Engineer: What surface does the binder have to cover on this target, an NYN domain-containing protein from Brassicaceae?

Analyst: Two helical stretches and a bit of loop, where hydrophobic side chains mix with charged ones. The structures and outcomes here are all model predictions, so experiments could tell a different story.

Engineer: The target sequence is: MSAFPGDYAAAETGIFWDIEDCKIDVDLNASQVLQNIKLTISRAGHHGTVSIRAYGDMTGHEFPSEGIKLNHFPAGERYARHSKMLEDIIAWSAEHPQPSNLMLIMKDTSPDFIEVVQLLKSKKNYMFHIVQPGSGFGRA

The starting binder, a nanobody, is: EVQLVESGGGVVQPGGSLRLSCVASRITSQLEFAAWYRQTPGNQRDWLATILTSGGTMYADSVKGRFTVSRDNAKNTVYLQMNSLRPEDTALYYCRDLLDQYWGQGTLVTVSS

Modelled complex:
């Protein structure tokens, strides 16, 4: 059964953010970026519960103690953090009903991500929002 | 009435190898995303490896280089080749259908001298 747009408004939103691909701009801090991400979700019409996971080198960033799950990886370990991101996306799908919203904040890099996105869209009626570097990410 | 049936477990000496199989039966759709987990008594099930429909694979650091997951889509079967086994690999091994959230009953692997 296909989901209708209104079904997505109340559905949970999972956010998976590669902070190495989509860096915090030098004139912003982590809290400002997180608030702007939530505003972007709300402006897109999604008002359900939001879960945020960040992946990358957490050194030198001050993230809030609540509202985000941090997964530290040295910046050069792209394979390790992308593998963890895929694992977490698949786990999200196993634990969350359809419809659900997923936002991927990352650079487009592997056929494995494309396959997972396409399967979840077709088989579980997930809605995806993909945010890439240079898109104005993290700004009001 | 959907069943995932693991097989291939047994007793093996350290340094040995085993190949586990997971056959999906009575499933109306193909096994799309599959994973292997293991569990020791008193602990949560630990993820080991995932295989996508296309054959793309992901591994936990603890088994990378020693375990290989593979699939035969014609037989609706997923495999776990376990090499260089250690006593700490002793566990009950489970197959999981990640998309439809089914678990198998498990197959026991014991690594001891």
């Amino acid at each position: 059964m296909s989901a209708f747009p209104g079904d997505y408004a109340a559905a949970e939103t999972g956010i998976f953010w590669d902070i190495e691909d989509c860096k915090i701009d030098v004139d912003l801090n982590a809290s400002q970026v997180l608030q702007n991400i939530k505003l972007t979700i709300s402006r897109a019409g999604h008002h359900g519960t939001v879960s945020i996971r960040a992946y990358g080198d957490m050194t030198g960033h001050e993230f809030p103690s609540e509202g985000i799950k941090l997964n530290h990886f040295p910046a050069g370990e792209r394979y390790a953090r992308h593998s963890k991101m895929l694992e977490d996306i698949i786990a999200w799908s196993a634990e969350h009903p359809q419809p659900s919203n997923l936002m991927l904040i990352m650079k487009d890099t592997s056929p494995d991500f494309i396959e997972v996105v396409q399967l979840l869209k077709s088989k579980k009626n997930y809605m995806f929002h993909i945010v890439q570097p240079g898109s104005g990410f993290g700004r009001a | 009435e959907v069943q995932l049936v693991e097989s291939g477990g047994g007793v093996v000496q350290p340094g040995g190898s085993l190949r586990l199989s997971c056959v999906a039966s009575r499933i109306t759709s193909q096994l799309e995303f599959a994973a292997w987990y293991r569990q020791t008594p008193g602990n949560q099930r630990d993820w080991l490896a995932t295989i996508l429909t296309s054959g793309g694979t992901m591994y936990a650091d603890s088994v990378k280089g020693r375990f290989t997951v593979s699939r035969d889509n014609a037989k609706n079967t997923v495999y776990l080749q376990m090499n260089s086994l250690r006593p700490e690999d002793t566990a009950l091994y489970y197959c999981r259908d990640l998309l439809d959230q089914y678990w198998g009953q498990g197959t026991l692997v014991t690594v001891s001298s």

Numbering runs sequentially along each chain, with no antibody scheme. What does L52Q+S54N+L98V do to the binder?

Analyst: It underperforms the starting design in silico. The first two mutations are in CDR2 and the third is in CDR3. Neither design settles into a reliable position on the target, so contacts can't explain the difference.

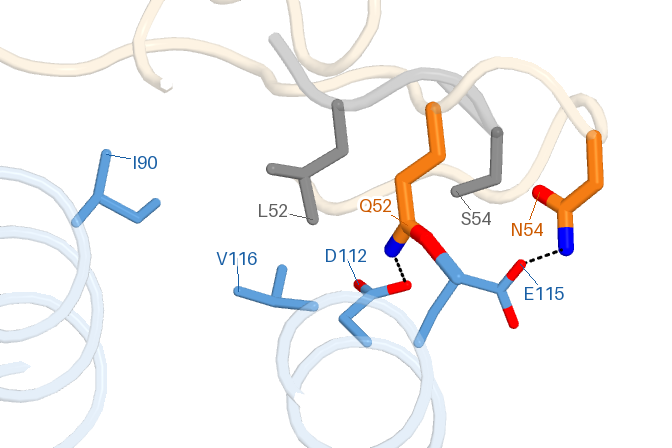
L52Q and S54N near target I90, D112, E115 and V116, with old side chains gray, new ones orange and target residues blue. Here and below, any dashes link polar atoms that lie close in one sampled model; the discussion ignores those that don't recur across predictions.

Engineer: What about L99W, in CDR3?

Analyst: That mutant scores below the start, which remains the incumbent, our best design so far. Tryptophan offers more surface than leucine, but the docking stays too uncertain to say what it meets.

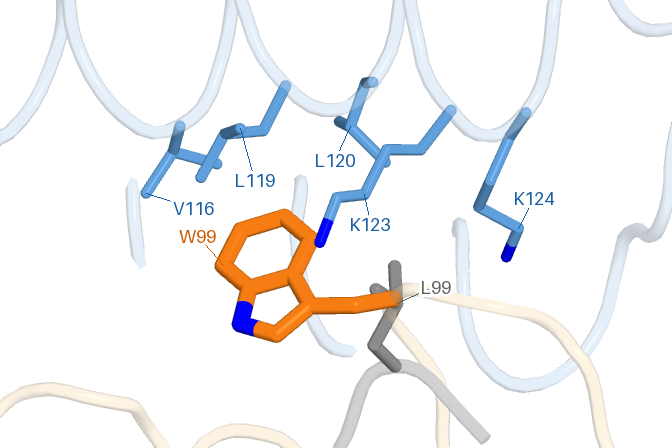
L99W with target V116, L119, L120, K123 and K124.

Engineer: And M58F+L99W?

Analyst: The pair is predicted to bind worse than the incumbent. It adds aromatic rings to both CDR2 and CDR3, and the binder's placement is still unresolved.

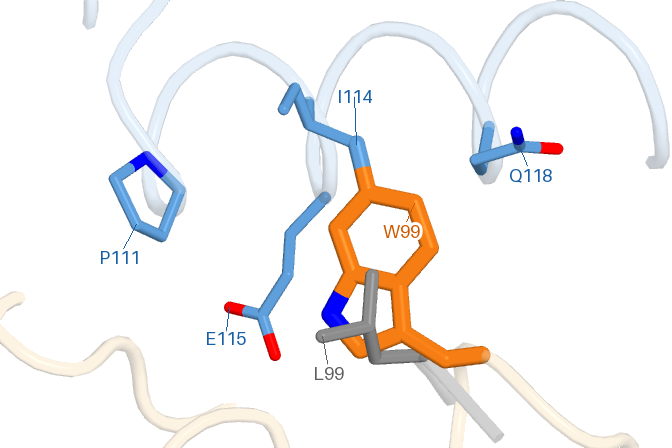
L99W with target P111, I114, E115 and Q118, the old binder laid onto the new pose.

Engineer: How does L52F fare?

Analyst: It is predicted to weaken binding. A flat ring replaces a branched chain in CDR2, again with no dependable interface to interpret. The starting design stays.

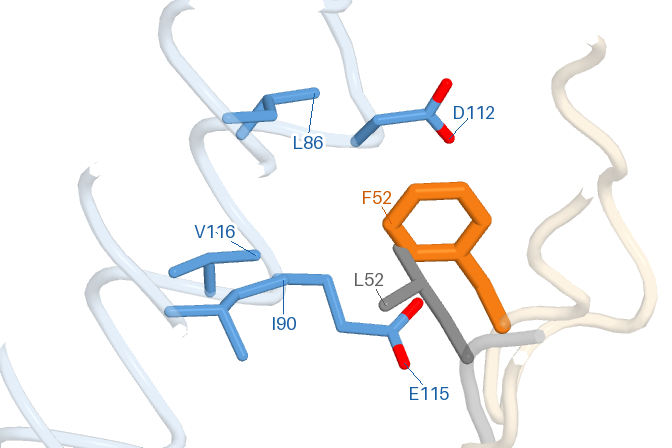
L52F with target L86, I90, D112, E115 and V116.

Engineer: What happens with L31D+G56S+M58F?

Analyst: This mutant outperforms the start in silico by a wide margin and becomes the incumbent. The binder now has a well-defined position. In CDR2, F58 rests against the target's S83, L86 and E87, while S56 hydrogen-bonds to target D112 with a hydroxyl that glycine lacks. D31, in CDR1, only grazes target L119. A ring on a helix face and a donor beside a carboxylate both make chemical sense, but the three mutations arrive together, so none can claim the gain.

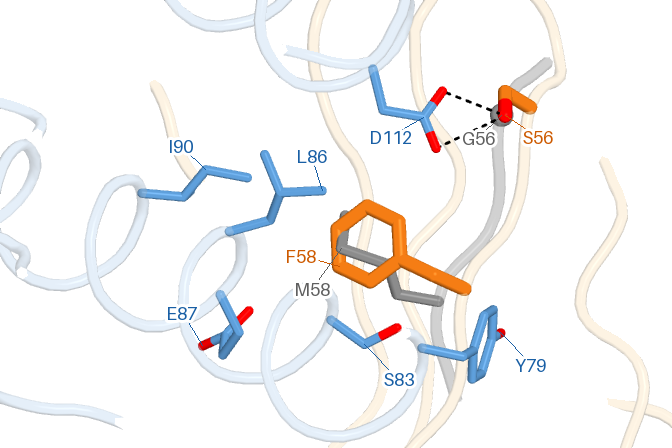
M58F and G56S with target Y79, S83, L86, E87, I90 and D112.

Engineer: What does L99W do on that background?

Analyst: It scores about level with the incumbent and isn't kept. The binder's L99 lies against target L119, whereas W99 reaches K123 and K124. Its neighbor L98 leaves target I90 for L119, L120 and K124. CDR3 seems to trade one set of contacts for another of similar worth.

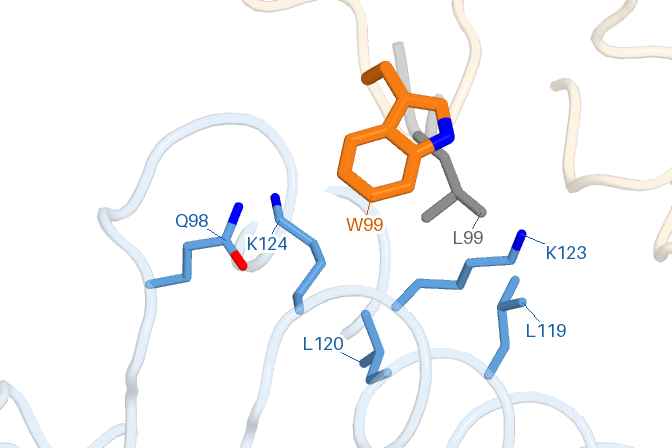
L99W with target Q98, L119, L120, K123 and K124.

Engineer: And S54E, in CDR2?

Analyst: Predicted binding is far worse. The incumbent's S54 hydrogen-bonds to target E115 through both backbone and side chain, and with glutamate there the binder loses its defined position. A longer side chain without that hydroxyl probably can't keep the arrangement, and facing another carboxylate may add repulsion.

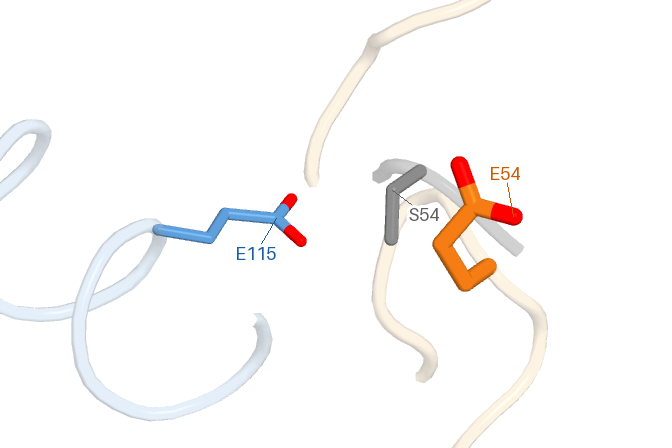
S54E with target E115.

Engineer: What is the result for F58S?

Analyst: It scores far below the incumbent. F58 covers the target's S83, L86 and E87, and with serine the model no longer places the binder reliably. This mutation stands alone, so it suggests that the interface depends on the ring's broad nonpolar surface, which a small polar side chain can't supply.

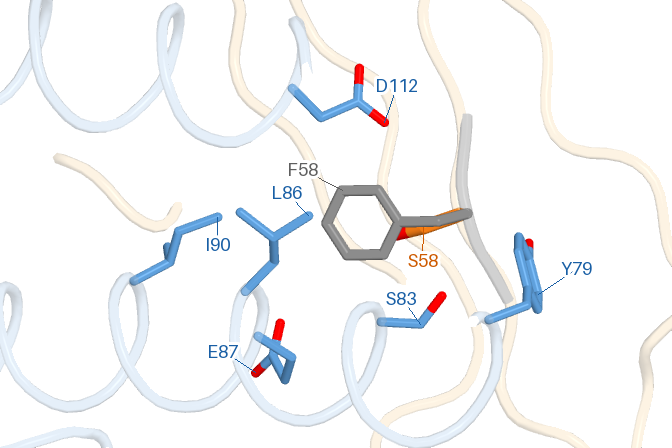
F58S with target Y79, S83, L86, E87, I90 and D112, the mutant laid onto the earlier design's pose.

Engineer: How about T53P, also in CDR2?

Analyst: It is predicted to strengthen binding, and it joins the incumbent. T53 makes a backbone hydrogen bond to target E115. Proline gives that up and sits against target L119, which the binder's L99 stops touching. The nonpolar ring plausibly suits the leucine, and it may also stiffen the loop in a useful shape.

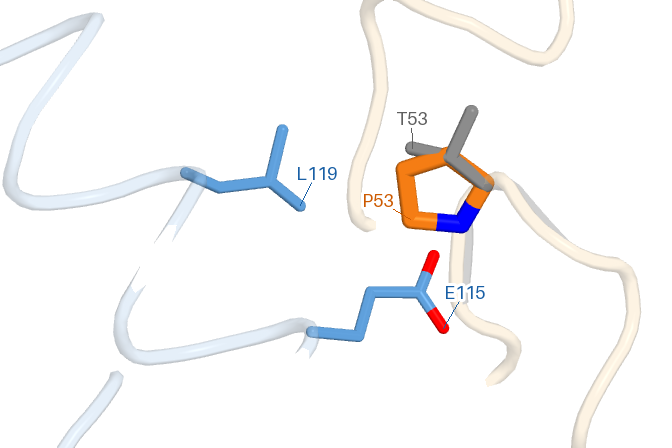
T53P with target E115 and L119.

Engineer: With proline in place, what does L99W do?

Analyst: Predicted binding is essentially unchanged, so leucine stays. L99 now touches target K123, and W99 touches both K123 and K124. An indole can lie along the hydrocarbon part of a lysine, but the extra contact brings no evident benefit here.

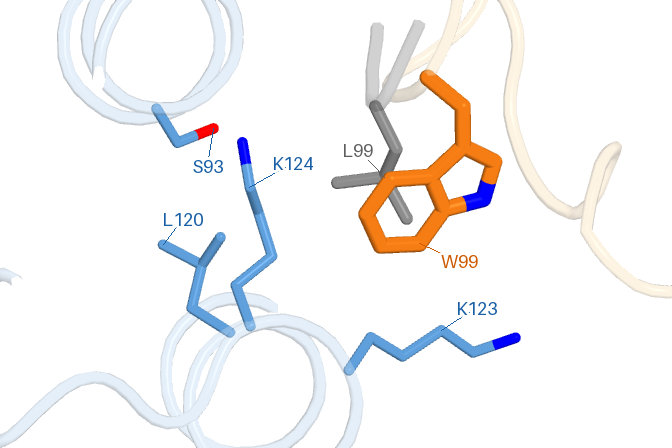
L99W with target S93, L120, K123 and K124.

Engineer: What about D31E+Y59V?

Analyst: That mutant underperforms badly in silico. In the incumbent, D31 forms a salt bridge with target K123, and the backbone of CDR2's Y59 hydrogen-bonds to target Y79. The mutant has no trustworthy placement. Glutamate keeps the charge but changes the reach, while valine removes a ring and could alter the local backbone. Either or both might be responsible.

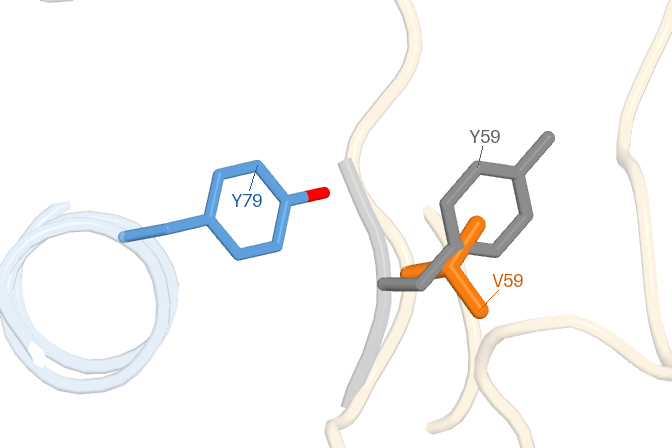
Y59V with target Y79, the mutant laid onto the earlier design's pose.

Engineer: And S54R?

Analyst: It is predicted to bind much worse than the incumbent. Arginine touches target E115 but loses both of serine's hydrogen bonds to it, and the binder shifts. Its T50 gains contact with target I90, and its P53 with E115. Meanwhile framework residues Y37 and W47 lose their hydrogen bonds to target E87, and W47 leaves S83. Since both charges do poorly at position 54, size and hydrogen-bond geometry probably matter more than charge.

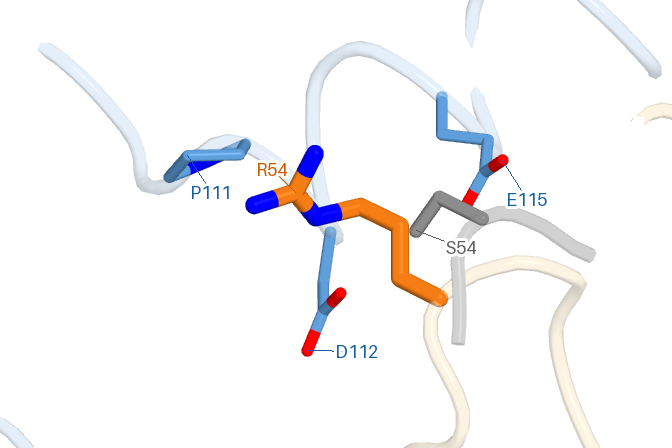
S54R with target P111, D112 and E115.

Engineer: How does L52I compare?

Analyst: It scores well below the incumbent, a large drop. L52 lies against target D112 and E115, and isoleucine keeps only E115. The binder's F58 gains D112 but loses S83, and the hydrogen bonds from binder W47 to target E87 and from binder Y59 to target Y79 disappear. The two side chains are isomers, so shape is the likely issue: branching nearer the backbone may unsettle the way CDR2 sits.

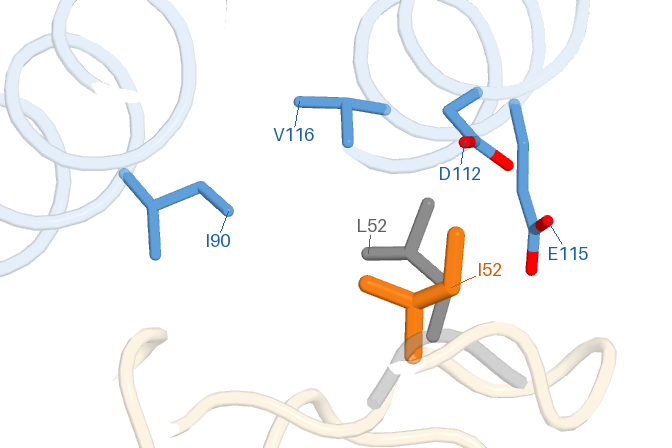
L52I with target I90, D112, E115 and V116.

Engineer: What does L98V+L99W give?

Analyst: The pair outperforms the incumbent in silico and takes its place. V98 keeps leucine's contact with target I90. Where L99 touches only K123, W99 nestles among the target's A94, L120, K123 and K124 and hydrogen-bonds to S93. L99W alone makes no real difference on this same background, so the smaller valine may give the indole room to settle. L98V has no mutant of its own, though, so it could also help independently.

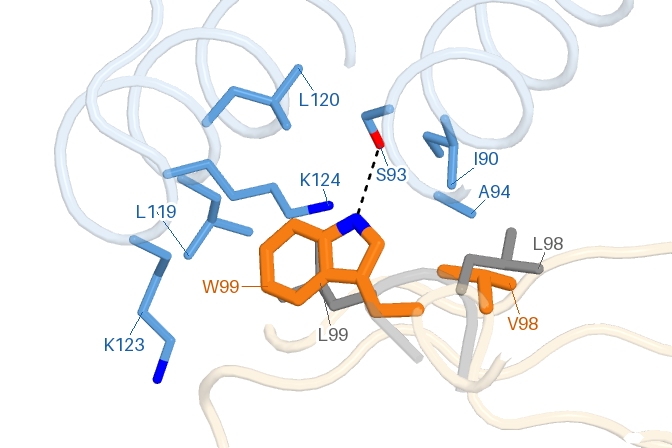
L99W and L98V with target I90, S93, A94, L119, L120, K123 and K124.

Engineer: And F33I, in CDR1?

Analyst: This one is predicted to bind better, and it is carried forward. Both side chains touch target I90 and L119, and elsewhere the binder's F58 loses its contact with E87. Isoleucine may fit between two aliphatic residues more comfortably than a ring does, but the contacts alone don't explain the gain.

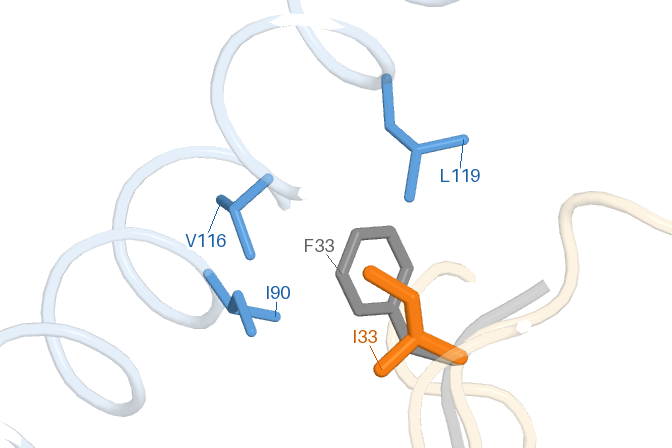
F33I with target I90, V116 and L119.

Engineer: Which design is best overall?

Analyst: The one carrying L31D+F33I+T53P+G56S+M58F+L98V+L99W. It scores far above the start, and its interface is modelled with confidence.

Its sequence is: EVQLVESGGGVVQPGGSLRLSCVASRITSQDEIAAWYRQTPGNQRDWLATILPSGSTFYADSVKGRFTVSRDNAKNTVYLQMNSLRPEDTALYYCRDVWDQYWGQGTLVTVSS

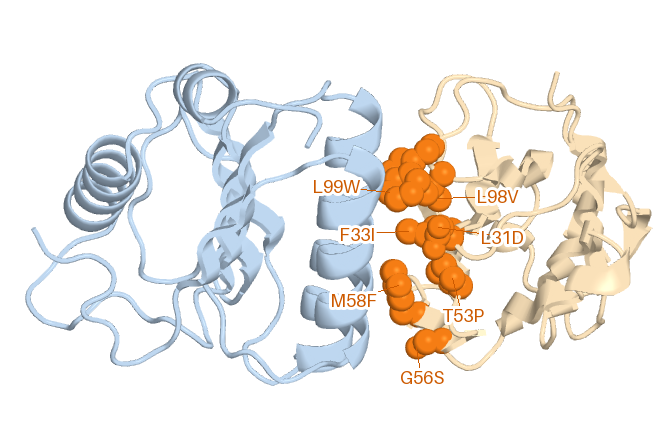
The whole final complex, with the target pale blue, the binder pale orange and side chains that differ from the start as orange spheres.

Engineer: So what does this target want from a binder?

Analyst: The predictions favor a nonpolar center with well-placed polar groups around it. Compact side chains, the binder's I33, P53 and V98, cover target I90 and L119. Larger rings flank them: F58 on target S83 and L86, and W99, when paired with V98, between S93, A94, L120 and the two lysines.

At the target's acidic patch, the predictions favor leucine at binder position 52, against D112, E115 and V116, with small hydroxyls close by: S54 for E115 and S56 for D112. Binder D31 pairs with target K123, framework W47 hydrogen-bonds to E87, and Y59 and K64 meet Y79. The separate contributions of these, and of S56, are untested. Binder D61 touches target A80 but sits near the like-charged E77, a possible liability.

The changes to avoid, by these predictions, are long charged side chains at 54, a small polar one at 58, D31E together with Y59V, and replacing leucine at 52, even with isoleucine.